# A nanobody against a Pedobacter response regulator

The surface this nanobody covers is a patch of greasy helical side chains and neighbouring loops, with charged residues around its rim. It belongs to a response regulator transcription factor from Pedobacter boryungensis, of which the sequence may be one domain.

Target: MMKKSIYVLEDEAVLRELFTYLLSQDGFQVSAYPNATTFHAALGQHDLPDMMLLDVCLPDGNGADICKELKSHKQTKDIPILIMSATDDLLSIKIESSADDHLEKPFDIDTFKEKTRKLASMTVRL

Starting nanobody: QVQLVESGGGLVQAGGSLRLSCAASGSISSVMAMGWYRQAPGKQRELVAAITNGDDIIYADSVKGRFTLSRDNAKNTVYLQMNSLKPEDTAVYYCNVVYSREYWGQGTQVTVSS

A model of the two together, with the target as the first chain:
Amino acid sequence: MMKKSIYVLEDEAVLRELFTYLLSQDGFQVSAYPNATTFHAALGQHDLPDMMLLDVCLPDGNGADICKELKSHKQTKDIPILIMSATDDLLSIKIESSADDHLEKPFDIDTFKEKTRKLASMTVRL
Amino acid sequence: QVQLVESGGGLVQAGGSLRLSCAASGSISSVMAMGWYRQAPGKQRELVAAITNGDDIIYADSVKGRFTLSRDNAKNTVYLQMNSLKPEDTAVYYCNVVYSREYWGQGTQVTVSS
């Protein structure tokens, strides 16, 4: 079976390393980016991933706005997106951004694994 | 707010052992991960070992088989048992917890003399 690919947009280095480790152990091919600029450059240069994990708070942007933009384009609107934030309003942000799911920080690592596996299963192509 | 209390660093001869401990305080019921990073002079900070709230344990390749990470969940405390220490292990060791954000201790010096 081919590995599912995931882009991770997370500005805190420890979290980015942790997610990369955990997702790689679950069989994902992980590409992780520390800011919106490098994330967008990767989208323009490489094949699109099977799913994305976006932190809302970024040094050079807002992951919810990025999610909303991606969901407005035909080429990217069907890619499952999980958004993360420490904010209590994350459900409202998920709805407004059209994200496929959300995780409020701090979260259980088992919940993180369950949600990423579920969203990755949504990219099965016929 | 999370506060970190580190202990156990010091000077040791090569081949010796040290045990580091780090207790997190404050809102500790939902810590996602805890662990240790180290930074040698002129180098970037690097992961040594971490444990998640799902009981995943991560070790850097350079310390596998020599260092053992353990956790006391009731105390939100992690321990790093460092055996067979080498001069290359000389660094400032930082406790780290992952809550809603990363939190760092002030660091404890480990010096391994040859």

Numbering runs sequentially along each chain rather than by an antibody scheme. Every structure and outcome here comes from computation on the modelled interface, with nothing measured. Substitutions are always in the binder, and each mutant is built on and compared with the baseline, the best design so far.

## CDR2 and CDR3

In the starting binder, T52 rests on target I109, and N53 hydrogen-bonds to the backbone of target F107 and I109. S100 lies against target K105, and R101 forms a salt bridge with target E12. Is predicted binding worse or better with T52L, N53F, S100A and R101Y? Far worse, and no reliable pose emerges. Phenylalanine cannot make the side-chain hydrogen bonds of N53, though any of the substitutions could contribute.

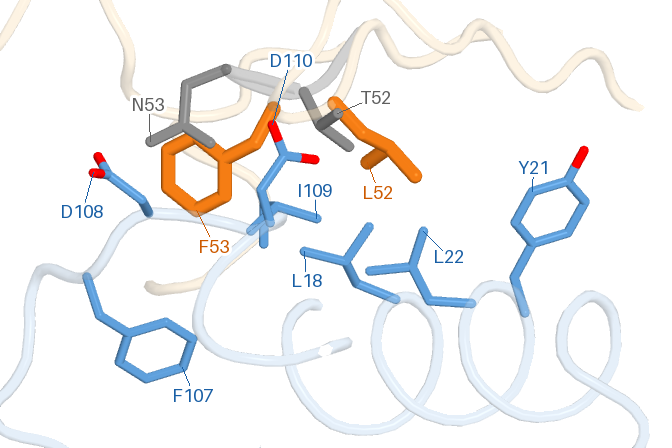
N53F and T52L, laid onto the earlier pose near target F107 and I109, with old side chains gray, new ones orange and target residues blue. Here and below, any dashes link polar atoms that lie close in one sampled model; the discussion ignores those that don't recur across predictions.

Binder E102 touches target V14 and sits close to target E12, another acid. Would you call E102A better, worse or a tie? Better, by prediction, and it becomes the baseline. Alanine still touches both residues, so the gain probably comes from relieving charge repulsion.

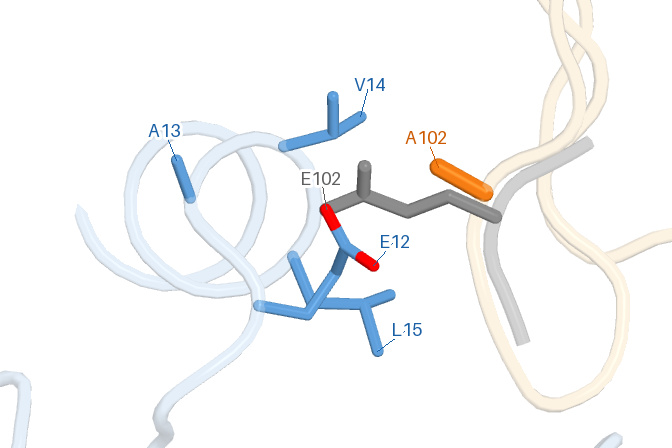
E102A beside target E12 and V14.

How is modelled binding affected by T52V, at the threonine resting on target I109? Very negatively. Valine meets target L18 instead, N53 loses its backbone hydrogen bonds, and D56 leaves target L22. Since the shapes are so similar, the threonine hydroxyl may be what holds this loop in position.

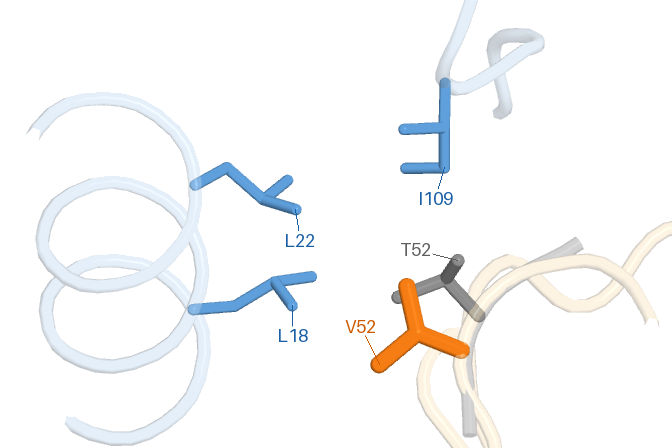
T52V among target L18, L22 and I109.

N53 thus keeps its hold on the target backbone, with I58 against target Y21, while S100 now only grazes target L15 and K105, and R101 target E12. True or false: N53R, I58T, S100E and R101I together strengthen predicted binding. False; it is far weaker, with no dependable pose. Arginine may be too long to bond as N53 does, but that substitution is not isolated.

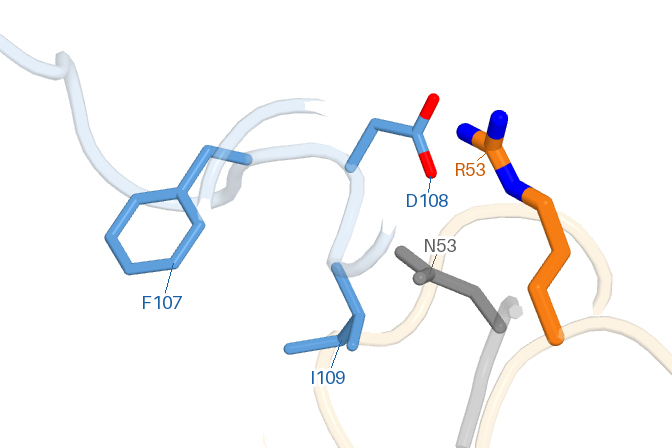
N53R, laid onto the earlier pose beside target F107, D108 and I109.

## The rim around target D110 and the loop beside it

Binder G54 brushes target I109 and D110. D56 touches target L22 and pairs with K113, but lies near the like-charged D110. Is predicted binding worse or better with G54N and D56E? Neither, and the baseline stands. N54 packs against I109 and D110 and hydrogen-bonds to the latter. E56 keeps the salt bridge and escapes D110 but gives up L22, so gains and losses may cancel.

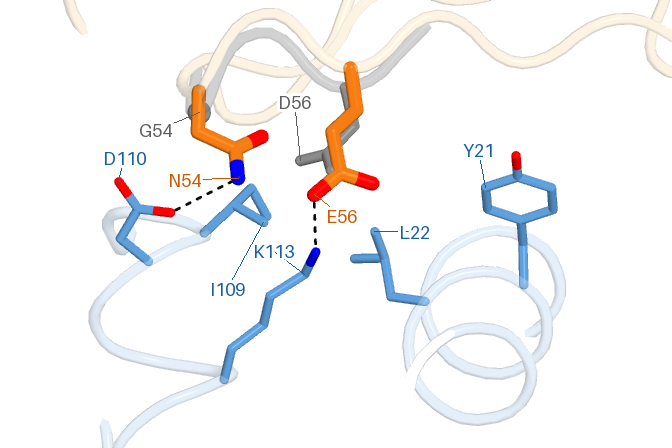
D56E and G54N near target L22, D110 and K113.

Binder M32 covers target P106 and F107, Y99 touches P106, and T52 and N53 sit at target I109. Is the mutant with M32G, T52F, N53Y and Y99F better, worse or level? Far worse in the model, and the pose shifts. F52 reaches target L18, L22 and I109, and Y53 and F99 lie against the P106 loop, but G32 hardly touches it. The backbone hydrogen bonds and the K113 salt bridge vanish, and greasy contacts seem a poor replacement.

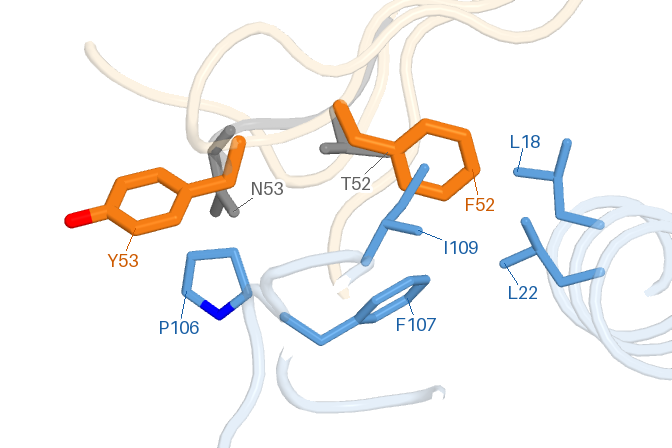
N53Y and T52F near target L18, P106 and I109, with the old binder laid onto the new pose.

Binder S30 skims target P106, beside M32 on P106 and F107. What happens to predicted binding when S30R and M32I join G54N and D56E, the pair facing target D110 and K113? It improves, and all four are carried forward. I32 adds target L15, V98 gains target V14, and N54 and E56 behave as before. That pair alone was neutral, which points to the CDR1 substitutions, perhaps isoleucine's packing, since R30 still only skims P106.

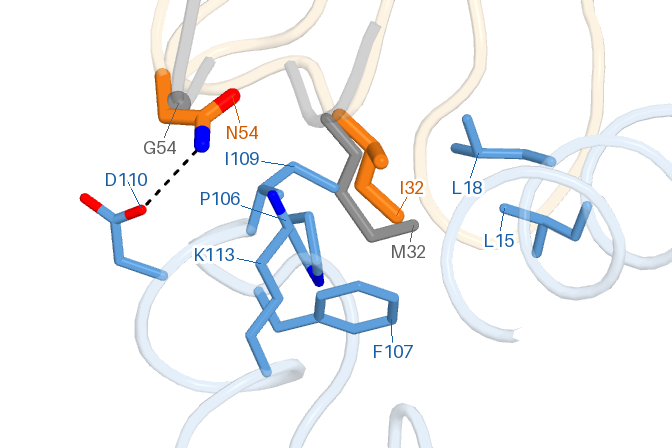
M32I and G54N near target L15, F107 and D110.

E56 now pairs with target K113, and R101 barely reaches target E12. True or false: E56D with R101Y strengthens modelled binding. False; it weakens. D56 keeps the salt bridge, and Y101 only brushes target E12 and C57. The contacts offer little explanation, although losing a positive charge near E12 could matter.

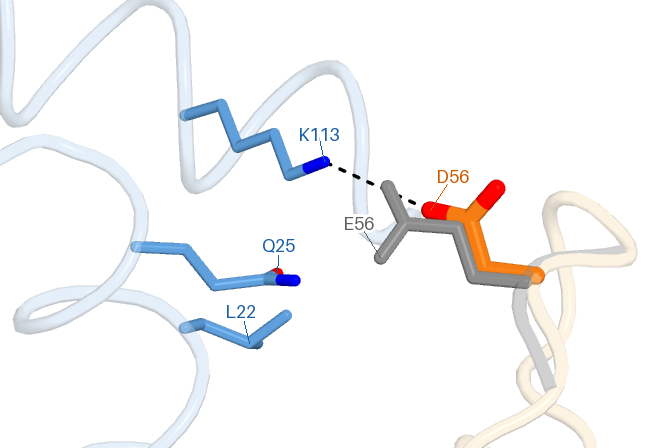
E56D near target L22, Q25 and K113.

## Around target E12 and V14

Binder V98 nestles against target V14 and L15. Is predicted binding worse or better with V98H? Far worse. Histidine keeps those contacts and even hydrogen-bonds to target E12, but a bulkier, polar ring probably fits badly in this greasy spot.

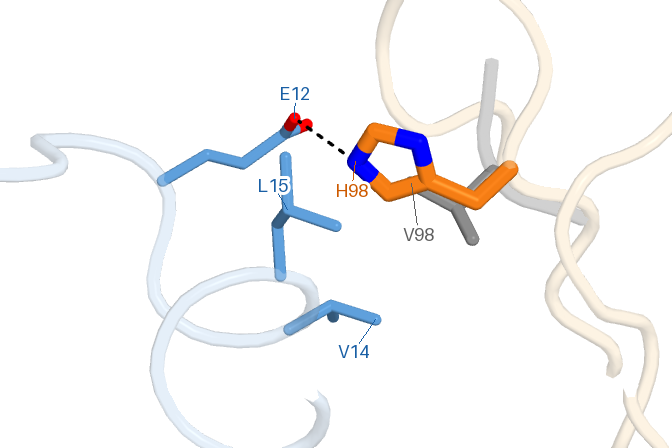
V98H against target E12, V14 and L15.

S100 leans on target K105, while A102 touches target E12 and V14 and hydrogen-bonds to E12 through its own backbone. Better, worse or a tie for S100I with A102Y? Far worse by prediction, without a trustworthy pose. Both enlarge small residues, so crowding is a plausible cause.

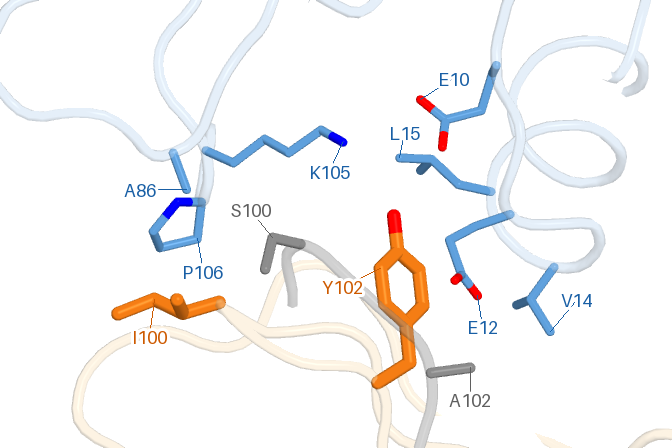
A102Y and S100I near target E12, V14 and K105.

How is computed binding affected by A102E, which returns the original acid to that place beside target E12 and V14? Negatively. Glutamate adds hydrogen bonds to the backbone of target A13 and V14, but like charges meet again, and N54 loses its packing on target D110. Repulsion apparently outweighs the new bonds.

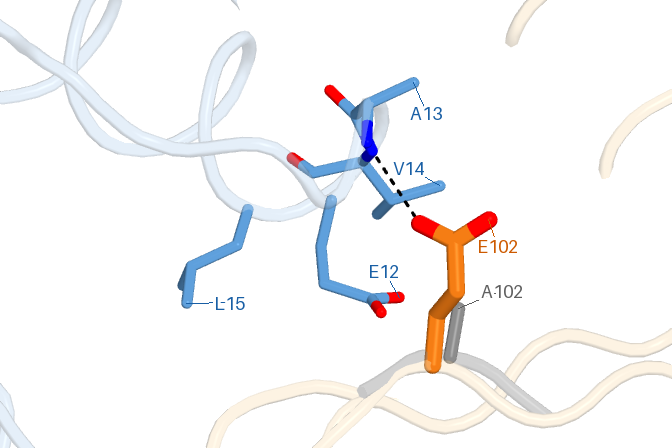
A102E beside target E12, A13 and V14.

Binder V31 has no steady contact with the target, and N96 touches target V14. True or false: V31A with N96Y strengthens predicted binding. True, and both enter the baseline. Y96 stays on V14, N53 gains target D108, and A102 no longer packs against E12, though its backbone bond remains. The ring may cover V14 better, but an indirect effect of A31 is possible.

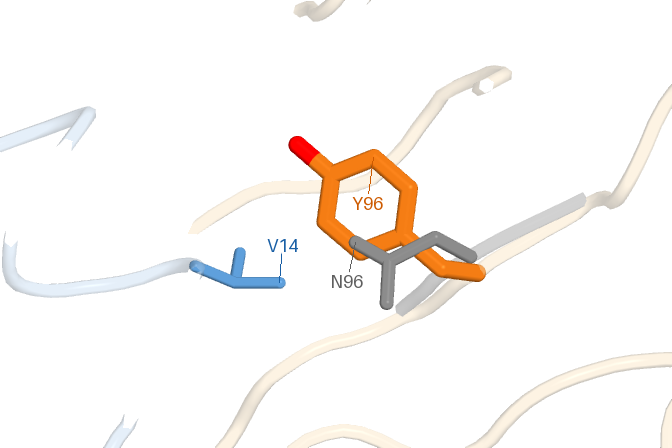
N96Y against target V14.

## Across the hydrophobic patch and its edges

I32 now spans target L15, P106, F107 and I109, and I58 rests on target Y21. Is modelled binding worse or better with I32L and I58V? Worse. Leucine retains only P106 and F107, valine still meets Y21, and N53 slips off target D108. Isoleucine's branching may suit position 32, though the smaller V58 could share the blame.

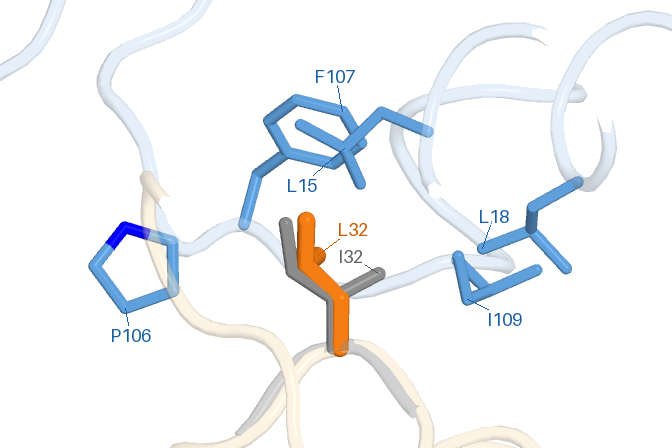
I32L among target L15, P106, F107 and I109.

Besides I32 in that patch, N54 bonds to target D110, Y99 grazes target K105 and P106, and A102 sits by target E12 and V14. Where would you place I32S, N54K, Y99F and A102K: better, worse or tied? Far worse, as predicted, with no convincing pose. Both lysines might seem to suit the nearby acids, but their length, or the hydrophobic bulk lost at 32, may count for more.

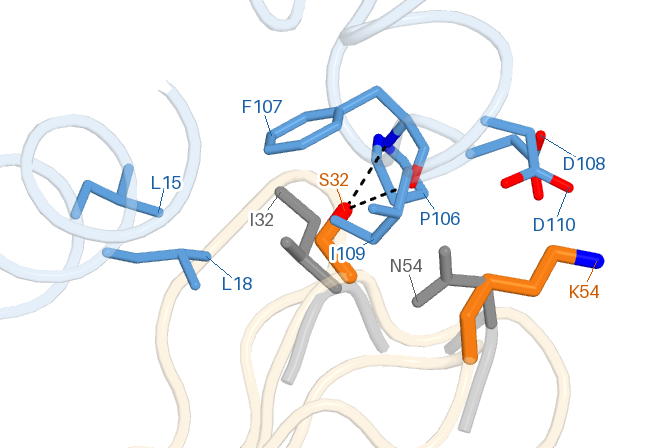
I32S and N54K near target L15, F107 and D110.

E56 pairs with target K113, Y96 and A102 touch target V14, and S100 meets target K105. How does predicted binding respond to E56K, Y96F, S100F and A102S? It declines. F96 keeps V14, F100 adds target A86, and S102 adds a hydrogen bond to target E12. However, N53 loses target D108, and K56 turns a salt bridge into repulsion, the likeliest cost.

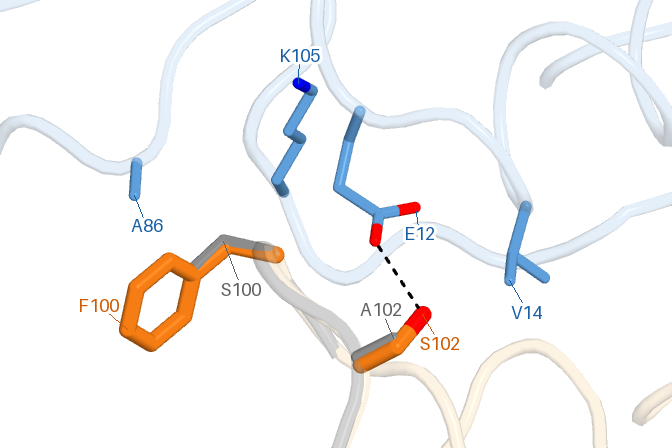
S100F and A102S near target E12, A86 and K105.

R30 skims target P106, I32 fills the patch beside it, N54 bonds to target D110, and Y96 covers target V14. True or false: R30S, I32M, N54S and Y96N strengthen computed binding. False; it gets weaker. M32 trades target I109 for K105, S54 touches only I109, and S30 and N96 keep their predecessors' partners. Losing the D110 bond may matter, but three positions also revert to their starting residues.

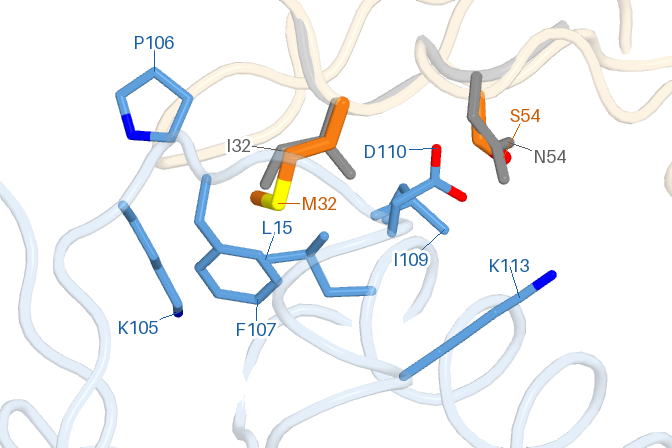
I32M and N54S near target P106, I109 and D110.

N53 holds the backbone of target F107 and I109, and V98 sits on target V14 and L15. Is predicted binding worse or better with N53G and V98F? Far worse. Glycine forfeits those hydrogen bonds, and phenylalanine extends to target E12. Meanwhile I32 loses target L15, S100 loses target K105, and A102 loses its bond to E12, as though the ring were wedging the partners apart.

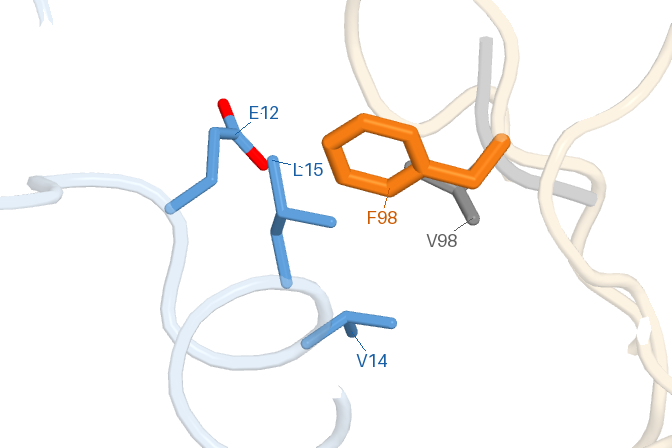
V98F against target E12, V14 and L15.

N54 faces target D110, I58 target Y21, S100 target K105, and A102 target E12 and V14. Do N54K, I58V, S100F and A102Y make a better mutant, a worse one or a tie? A far worse one, by prediction, with no credible pose. V58 and F100 each appear earlier in mutants that keep a pose, whereas K54 and Y102 never do, making those the stronger suspects.

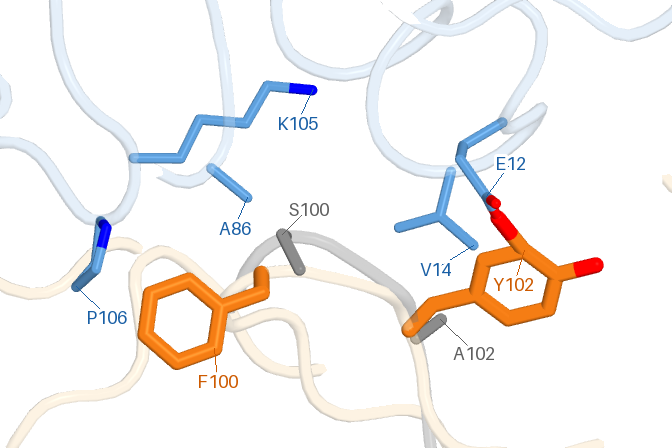
A102Y and S100F near target E12, V14 and K105.

## The whole interface

The best design carries S30R, V31A, M32I, G54N, D56E, N96Y and E102A. It has a confidently modelled interface and is predicted to bind far better than the start.

Final nanobody: QVQLVESGGGLVQAGGSLRLSCAASGSISRAIAMGWYRQAPGKQRELVAAITNNDEIIYADSVKGRFTLSRDNAKNTVYLQMNSLKPEDTAVYYCYVVYSRAYWGQGTQVTVSS

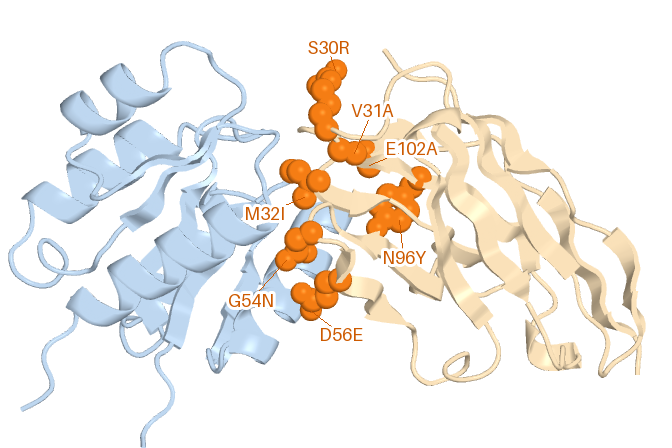
The final complex, target pale blue and binder pale orange, with side chains that differ from the start as orange spheres.

What does this target want? The predictions favor closely fitted hydrophobic residues in the middle: isoleucine at binder 32 over target L15, P106, F107 and I109, valine at 98 on target V14 and L15, and probably tyrosine at 96 and isoleucine at 58. Framework Y37 and W104, never varied, also cover V14, and Y37 hydrogen-bonds to target E17.

Along the edge, they favor threonine at binder 52, asparagine at 53 for the target backbone, asparagine at 54 for target D110, and an acid at 56 for target K113. Small residues appear to suit 100 and 102. They disfavor an acid at 102, rings at 98, hydrophobic replacements for T52 and probably a positive charge at 56, even when the mutant gains contacts.